The target is the energy transducer TonB from Pseudomonadota, possibly a single domain of it.

Target sequence: MATVARKEGEGASSHSRSEPRTAAQAARPVPEGARPLFFAHIRYPWQARRMGWQGRVEVGFDVLARRLNHVRLLASSGHHVLDDAALDGVKAVDRVDLADGSYVLPVRFVLQ

Starting nanobody, numbered sequentially along the chain: EVQLVESGGGLVQAGGSLRLSCVASGIISSNSVMAWYRQPPGNERDWVATIFRDRTWYADSVKGRFTVSRDNAKNTLYLQMNSLEPEDTATYYCWDYNRQIWGQGTLVTVSS

Computed backbone of the complex, before any changes:
């Protein structure tokens, strides 16, 4: 049975500053307690399991009034099938108990 | 409407064990994401553990000592707490993500 691990890699964050926004300027990591909600909605694709594909995806999104917006790929695993699984799973989350702002969720696909 | 009621809290000596229950007054969907949180005295509510179907996630501070489980037939979520430490003293809450509801909490006090 393949599992989705959530062990963090390190994000190399580079920046170029522009000040149009007054709210959250920088994406913040999804808090530890909120991550399982997203992982519950992310499935290891059957095709990827058959092929032995593993990898790490970084997904970004915005929260406004406890709902997700602008779900996007920040870093690819190198496999479209894993990237899409992470994106689709995050998009399936309806509501979150998170403050308004921008978030980064690292998703690690690891076979066991 | 569905309500969540925690029970099983009490006073226990360090090193001891305790099992908490969270009973729903209505049917909990087998597809519901359920979690335990705790609020130490004078502190914010901290995530403890999450369960979805056969998948579980734990905060690092409790990993290996606590086990979350559920009995869908009884509409009950459990938290088995072993090797309790004074730092585990808190009011423990269950959370149903799909319904966005909290229980009333049950107090656990771990004495030296």
């Amino acid at each position: 049975m393949a599992t989705v691990a959530r062990k963090e890699g390190e994000g190399a964050s580079s920046h170029s500053r522009s000040e149009p926004r007054t709210a959250a300027q920088a994406a913040r990591p999804v808090p530890e307690g909120a991550r399982p909600l997203f992982f519950a909605h992310i499935r290891y694709p059957w095709q990827a399991r058959r092929m032995g594909w593993q990898g790490r995806v970084e997904v970004g999104f915005d929260v406004l009034a406890r709902r997700l917006n602008h779900v996007r790929l920040l870093a690819s695993s190198g496999h479209h099938v894993l990237d899409d699984a992470a994106l689709d799973g995050v998009k399936a989350v309806d509501r979150v108990d998170l403050a308004d702002g921008s978030y980064v969720l690292p998703v690690r696909f690891v076979l066991q | 409407e569905v309500q969540l009621v925690e029970s099983g809290g009490g006073l226990v000596q360090a090193g001891g064990s305790l099992r908490l229950s969270c009973v729903a007054s209505g049917i909990i969907s087998s597809n519901s994401v359920m979690a335990w949180y705790r609020q130490p005295p004078g502190n914010e509510r901290d995530w403890v553990a999450t369960i979805f179907r056969d998948r579980t996630w734990y905060a690092d501070s409790v990993k290996g000592r606590f086990t979350v489980s559920r009995d869908n037939a009884k509409n009950t979520l459990y938290l088995q707490m072993n090797s309790l430490e004074p730092e585990d003293t808190a009011t423990y809450y269950c959370w149903d993500y799909n319904r966005q509801i909290w229980g009333q909490g049950t107090l656990v006090t771990v004495s030296s």

Nothing here is measured in a lab: all structures and all effects on binding are computed predictions.

Q: What is the predicted net effect on binding when the starting design is given V33L/F52Y/Y97Q?

A: A net gain. In CDR1, the longer leucine rests against target L37, as valine did, and in CDR2, tyrosine takes over phenylalanine's contact with target A40. In CDR3, binder Q97 keeps the tyrosine's contact with target L37 and its hydrogen bond to the backbone of target R95, but gives up the packing against R95 and the bond to target D94. Binder W57 also loses touch with target F39. These contacts do not explain the gain, and no single substitution can be credited. All three enter the baseline, the best design so far.

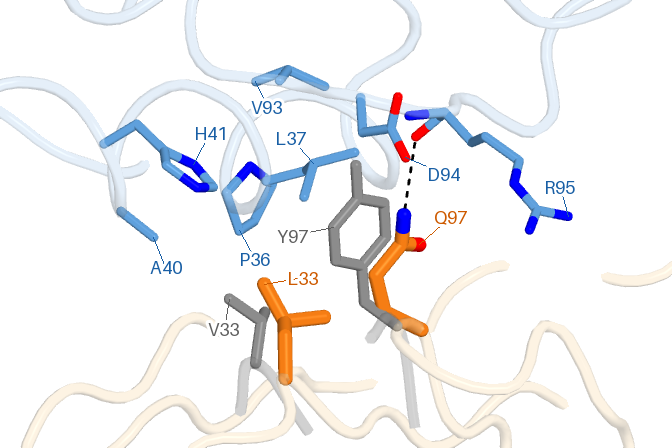
Y97Q and V33L near target L37, D94 and R95, with old side chains in gray, new ones in orange and target residues in blue. Only one of the repeated predictions is pictured each time, with dashes for its possible hydrogen bonds; the text counts only contacts that most of the models share.

Q: Should T50Q/R55K/A59S be considered a gain-of-binding candidate?

A: No, it is predicted to lose a great deal of binding. In the baseline's CDR2, T50 sits against target P36, R55 hydrogen-bonds to the backbone of target F39, and A59 grazes target E32. The candidate cannot be placed on the target with confidence, so its contacts are unknown. Glutamine may be too long for the space beside the proline, but this candidate does not separate the three effects.

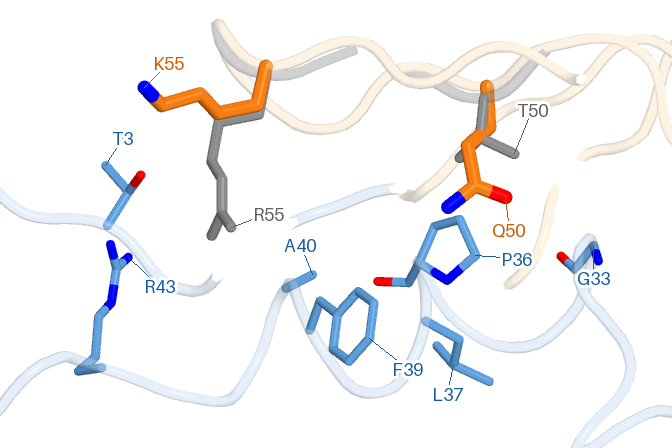
R55K and T50Q, overlaid on the baseline pose, near target P36 and F39.

Q: Does L33Y/R55P/Y58K make the nanobody bind the target better?

A: No, predicted binding is far worse, and no reliable complex emerges. The substitutions remove the leucine against target L37, the arginine bonded to target F39, and a CDR2 tyrosine that only brushes target E32. A bulky ring could crowd L37, and proline could distort CDR2, though neither is tested alone.

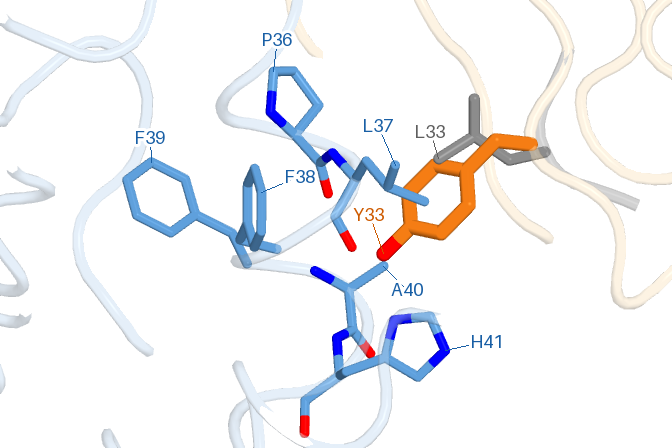
L33Y, overlaid on the baseline pose, near target L37 and its neighbors.

Q: How is predicted binding affected by R55L?

A: It isn't, really. Leucine cannot make arginine's side-chain hydrogen bond to the backbone of target F39, and it finds no lasting contact of its own. That bond therefore seems to be worth little, perhaps because water can satisfy the same groups. The baseline keeps R55.

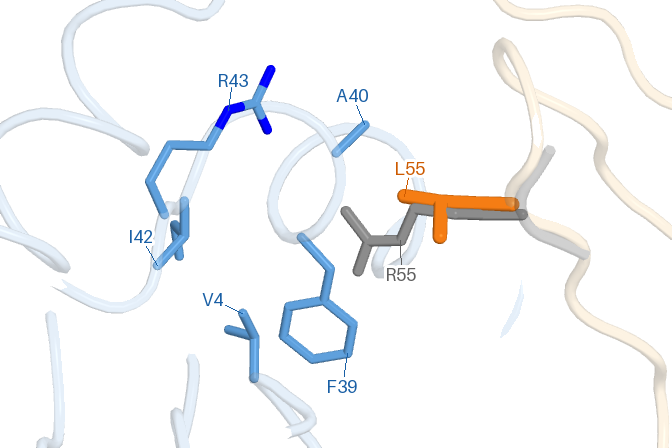
R55L near target F39, A40 and R43.

Q: Is the A59K candidate worse at binding than the baseline?

A: No, it is predicted to be better. The CDR2 alanine hardly reaches target E32, whereas the long, positively charged lysine forms a salt bridge with it. This new charge pair is the likely source of the gain. Lysine may also offset the negative charge of binder D60, a framework residue close to the same glutamate. K59 joins the baseline.

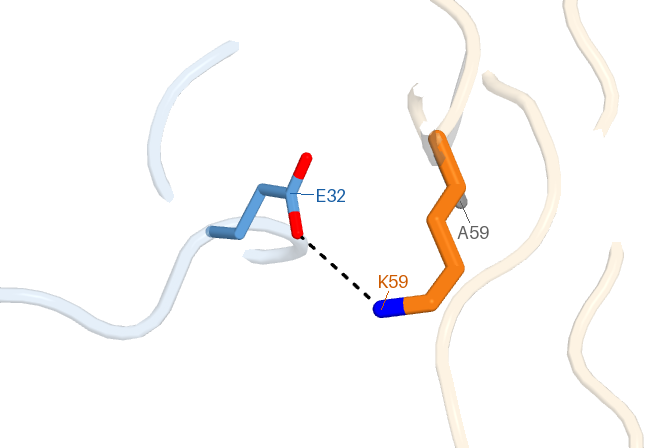
A59K beside target E32.

Q: What is the predicted net effect of L33D/Y52H/R55I on binding?

A: A large net loss, with no dependable placement on the target. In the baseline, binder L33 meets target L37, Y52 meets target A40, and R55 bonds to target F39. Aspartate would put a charge against a nonpolar leucine, which is usually costly, and histidine offers a smaller, more polar ring to the alanine. The aspartate is a reasonable suspect, but the loss belongs to the trio.

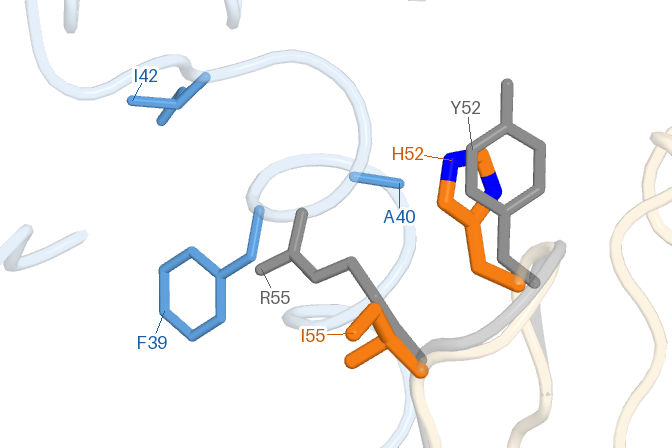
R55I and Y52H, overlaid on the baseline pose, near target F39 and A40.

Q: Should R55S/W57R/N98D be considered a gain-of-binding candidate?

A: No, predicted binding falls sharply, and the complex becomes too uncertain to read. Besides R55, the candidate replaces the CDR2 tryptophan that covers target P36 and A40, and the CDR3 asparagine that has a backbone hydrogen bond with target R95. Since R55 has already proved replaceable, suspicion falls on the other two, especially the exchange of a broad ring for a charged chain over nonpolar residues.

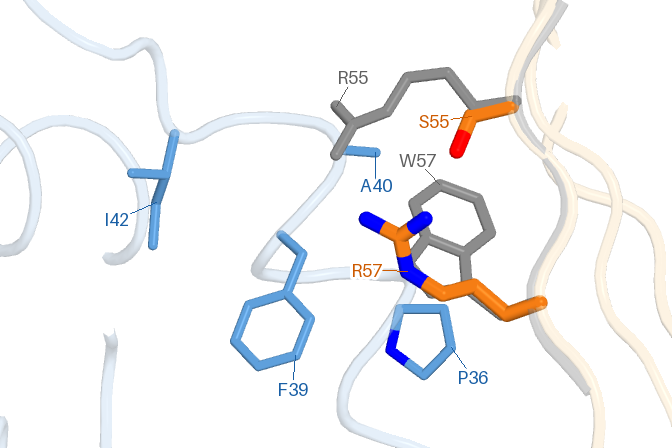
W57R and R55S, overlaid on the baseline pose, near target P36, F39 and A40.

Q: Does T50A make the nanobody bind the target better?

A: No, it is predicted to bind far worse, and its position on the target is unresolved. Here a single substitution is responsible. Binder T50 packs against target P36, and alanine lacks its methyl and hydroxyl branches. Trimming them may leave a gap beside the proline or remove support for neighboring binder residues.

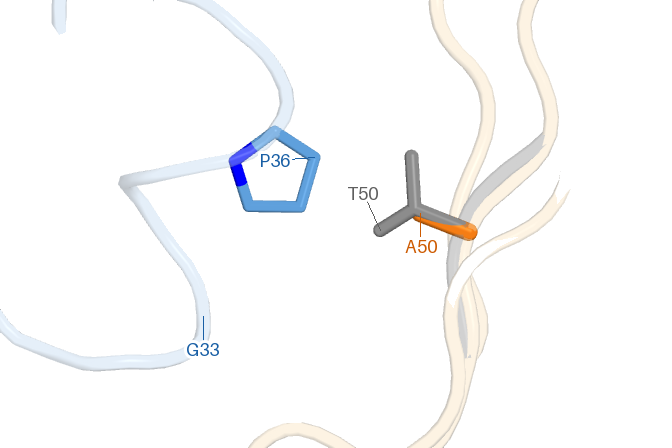
T50A, overlaid on the baseline pose, near target G33 and P36.

Q: How is predicted binding affected by T50N?

A: Very negatively, again without a trustworthy complex. Asparagine is close to threonine in size and is also polar, but it branches farther from the backbone and has no methyl group to offer target P36. Together with T50A, this suggests that the site depends on threonine's particular shape.

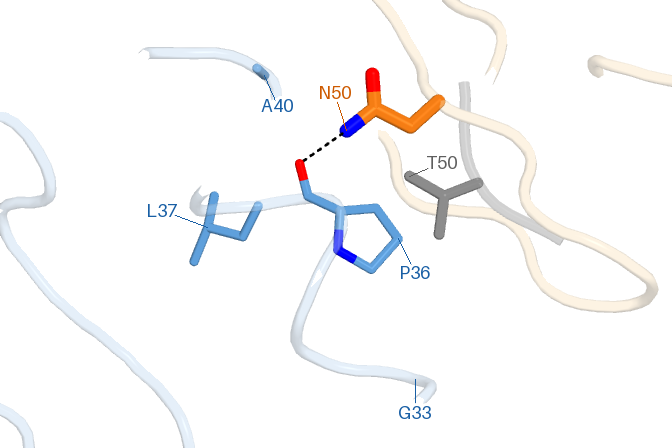
T50N near target G33, P36 and L37.

Q: Is the Y52L/W57E/N98Y candidate worse at binding than the baseline?

A: Yes, far worse in the prediction, which settles on no clear binding arrangement. The candidate removes both aromatic rings that touch target A40, one of which also covers target P36, and changes the residue bonded to target R95. Glutamate looks poorly suited to that nonpolar patch, although its share of the loss is unknown.

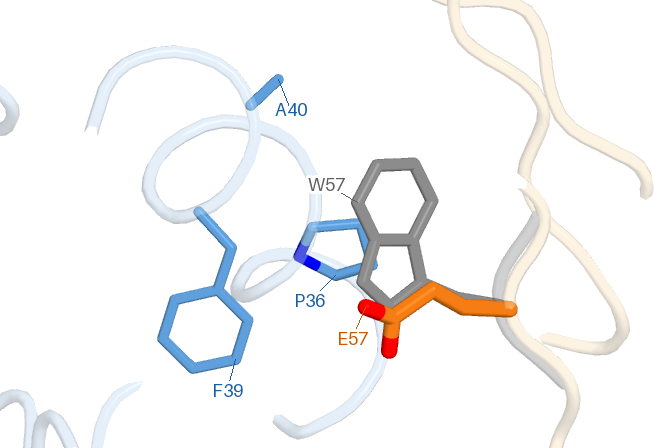
W57E, overlaid on the baseline pose, near target P36, F39 and A40.

Q: What is the predicted net effect on binding when the baseline is given N98Y alone?

A: A net loss. The backbone hydrogen bond between binder N98 and target R95 disappears, and tyrosine makes no steady contact in its place. Binder D60 also no longer lies near the like charge of target E32, which should help but evidently does not compensate. One possible reading is that, in this baseline, the larger side chain shifts CDR3 enough to break the bond.

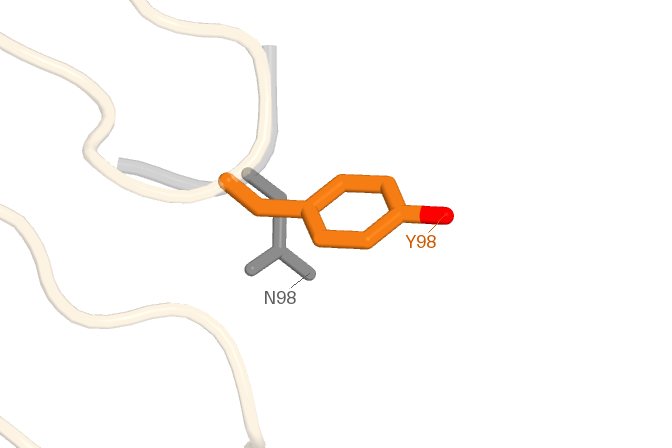
N98Y, with the baseline overlaid on the candidate's pose and no target residue close enough to draw.

Q: Should W57F be considered a gain-of-binding candidate?

A: No, it is predicted to lose binding heavily, and no convincing complex is found. Phenylalanine is still aromatic and nonpolar, but it is smaller than tryptophan and lacks the ring NH. Binder W57 spans target P36 and A40, so the full breadth of its double ring is probably needed there.

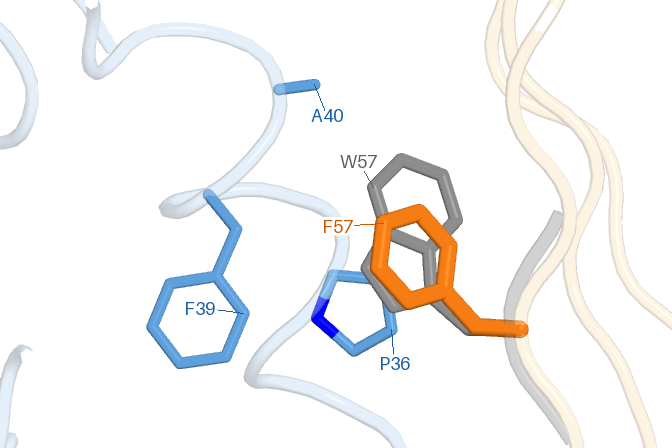
W57F, overlaid on the baseline pose, near target P36, F39 and A40.

Q: Does L33V/Y52F/K59A make the nanobody bind the target better?

A: No, it is predicted to bind worse. All three positions return to their starting residues. Valine still meets target L37 and phenylalanine still meets target A40, but alanine gives up the salt bridge with target E32. In CDR3, binder W95 also loses contact with target D97, and binder N98 loses its bond to target R95. The result fits the earlier benefit of K59, without showing what L33 or Y52 contributes.

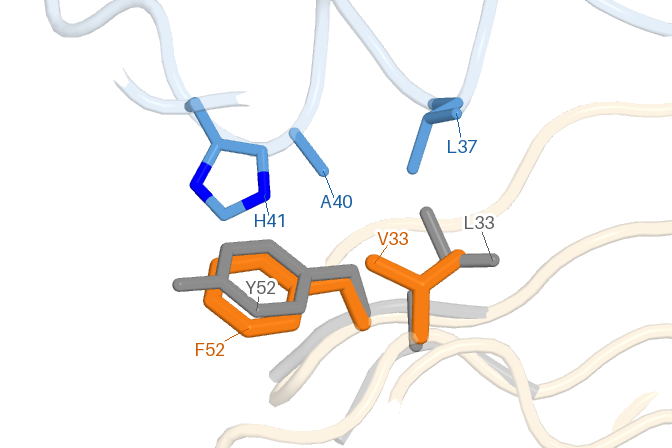
L33V and Y52F near target L37, A40 and H41, with the baseline overlaid on the candidate's pose.

Q: How is predicted binding affected by Q100M?

A: Positively. The CDR3 glutamine packs only against target R95, while methionine lies against target R66, R95, V96 and D97. Although most of these loop residues are charged, their side chains have nonpolar carbon stems. A flexible, nonpolar methionine can plausibly settle among those stems and the valine more comfortably than a polar amide can. M100 joins the baseline.

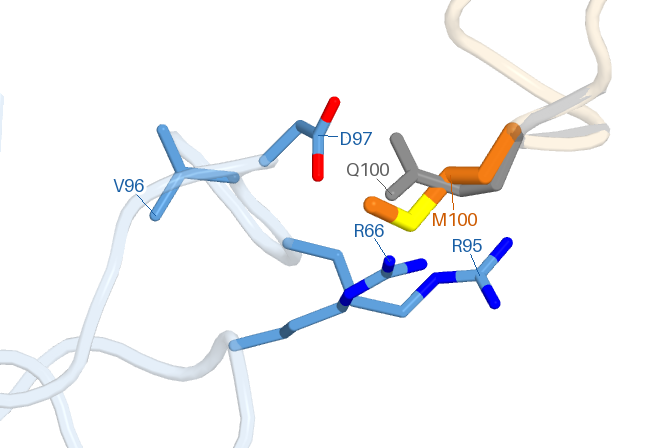
Q100M among target R66, R95, V96 and D97.

Q: With M100 in place, is the N98Y candidate worse at binding than the baseline?

A: No, they are predicted to be comparable. This time tyrosine keeps the backbone hydrogen bond with target R95. Perhaps M100 steadies CDR3 enough to tolerate the larger side chain. Across the two tests, the outcome tracks whether the bond survives, and the same substitution behaves differently in different backgrounds. The baseline keeps N98.

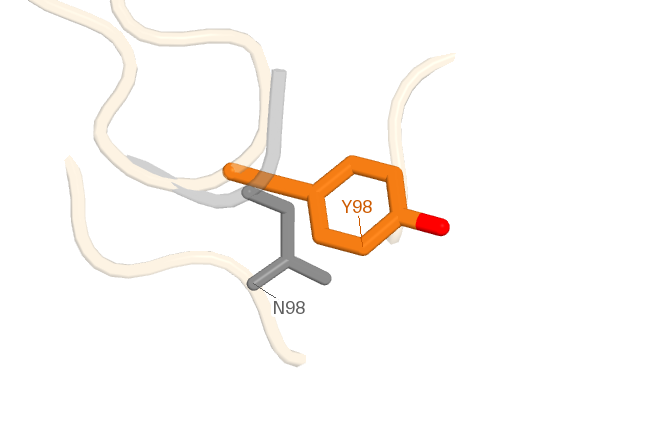
N98Y, with no target residue close enough to draw.

Q: What is the predicted net effect of T50S/W57E/W95F on binding?

A: A large net loss, leaving the candidate without a credible placement. Serine drops threonine's methyl group beside target P36, glutamate replaces the ring over target P36 and A40, and phenylalanine shrinks the CDR3 ring against target D97. Positions 50 and 57 of the binder are each sensitive on their own, so this result says little about W95F.

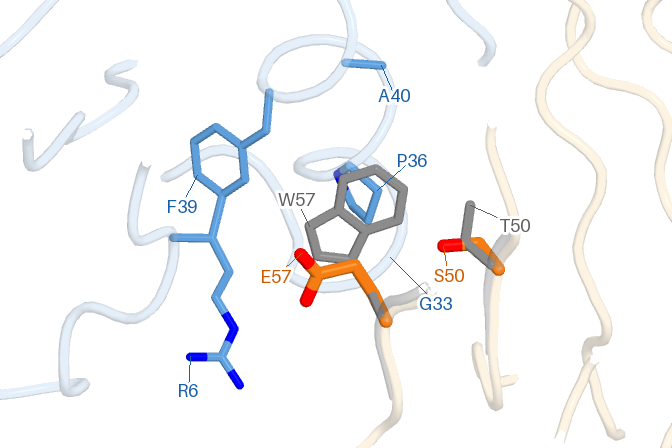
W57E and T50S, overlaid on the baseline pose, near target P36, F39 and A40.

Q: Should Y52T be considered a gain-of-binding candidate?

A: No, it is predicted to be neutral. The small threonine only skims target A40, where tyrosine packed against it, while binder W57 regains contact with target F39. That contact may make up the difference, or the ring at position 52 may simply contribute little. The baseline keeps Y52.

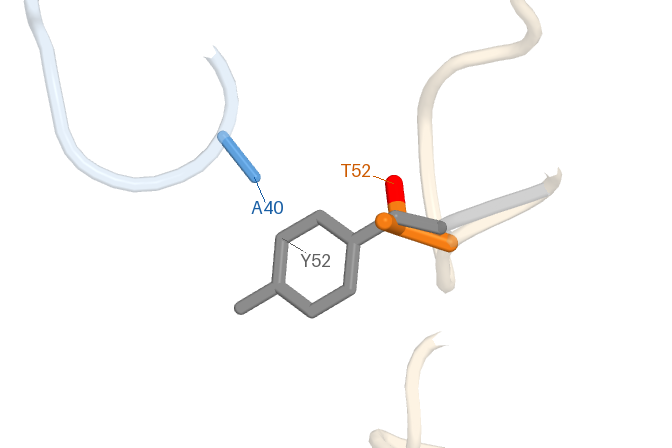
Y52T beside target A40.

Q: Does R55I make the nanobody bind the target better?

A: No, predicted binding stays about the same. In this baseline, binder R55 makes only glancing contact with target F39 and A40, and isoleucine holds no stable contact at all. As with R55L, the position appears to be peripheral, and R55 stays.

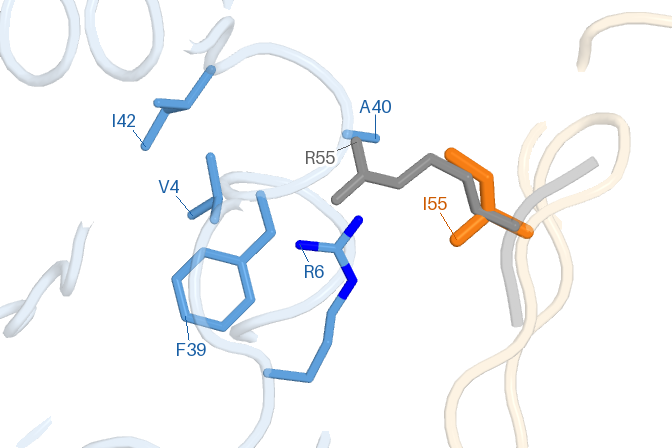
R55I near target F39, A40 and I42.

The best design overall is the Q100M candidate, which carries V33L/F52Y/A59K/Y97Q/Q100M. It is predicted to bind far better than the starting design, with a confidently modelled interface.

Final sequence: EVQLVESGGGLVQAGGSLRLSCVASGIISSNSLMAWYRQPPGNERDWVATIYRDRTWYKDSVKGRFTVSRDNAKNTLYLQMNSLEPEDTATYYCWDQNRMIWGQGTLVTVSS

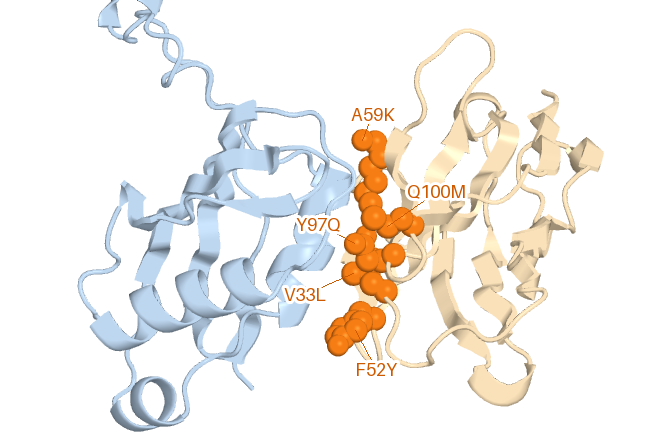
The final complex, with the target in pale blue, the binder in pale orange and side chains that differ from the start as orange spheres.

On the target's helical surface, the predictions favor close, shape-matched packing around P36 and A40. Binder T50 and W57 appear to carry this patch: keep the small, branched threonine and the broad tryptophan, since every tested replacement brings a large predicted loss. Binder L33 and Q97 meet target L37, though their individual value is untested. Framework W47 packs against target E32, G33 and P36, and is never varied.

Beside that patch, the predictions favor a positive side chain at binder position 59, where lysine pairs with target E32. Binder D60 also pairs with target K7 in the final model. At the target's loops, they favor flexible, nonpolar methionine at binder position 100, against target R66, R95, V96 and D97. Binder W95 adds packing against target D97, and the backbone hydrogen bonds from binder Q97 and N98 to target R95 look worth preserving.

Binder position 52 tolerates threonine, and position 55 tolerates leucine or isoleucine, with no predicted gain. The predictions argue against shrinking W57, reshaping T50 or giving up the salt bridge to target E32. Charged residues at binder positions 33 and 57 also look unpromising, although they are tested only alongside other substitutions.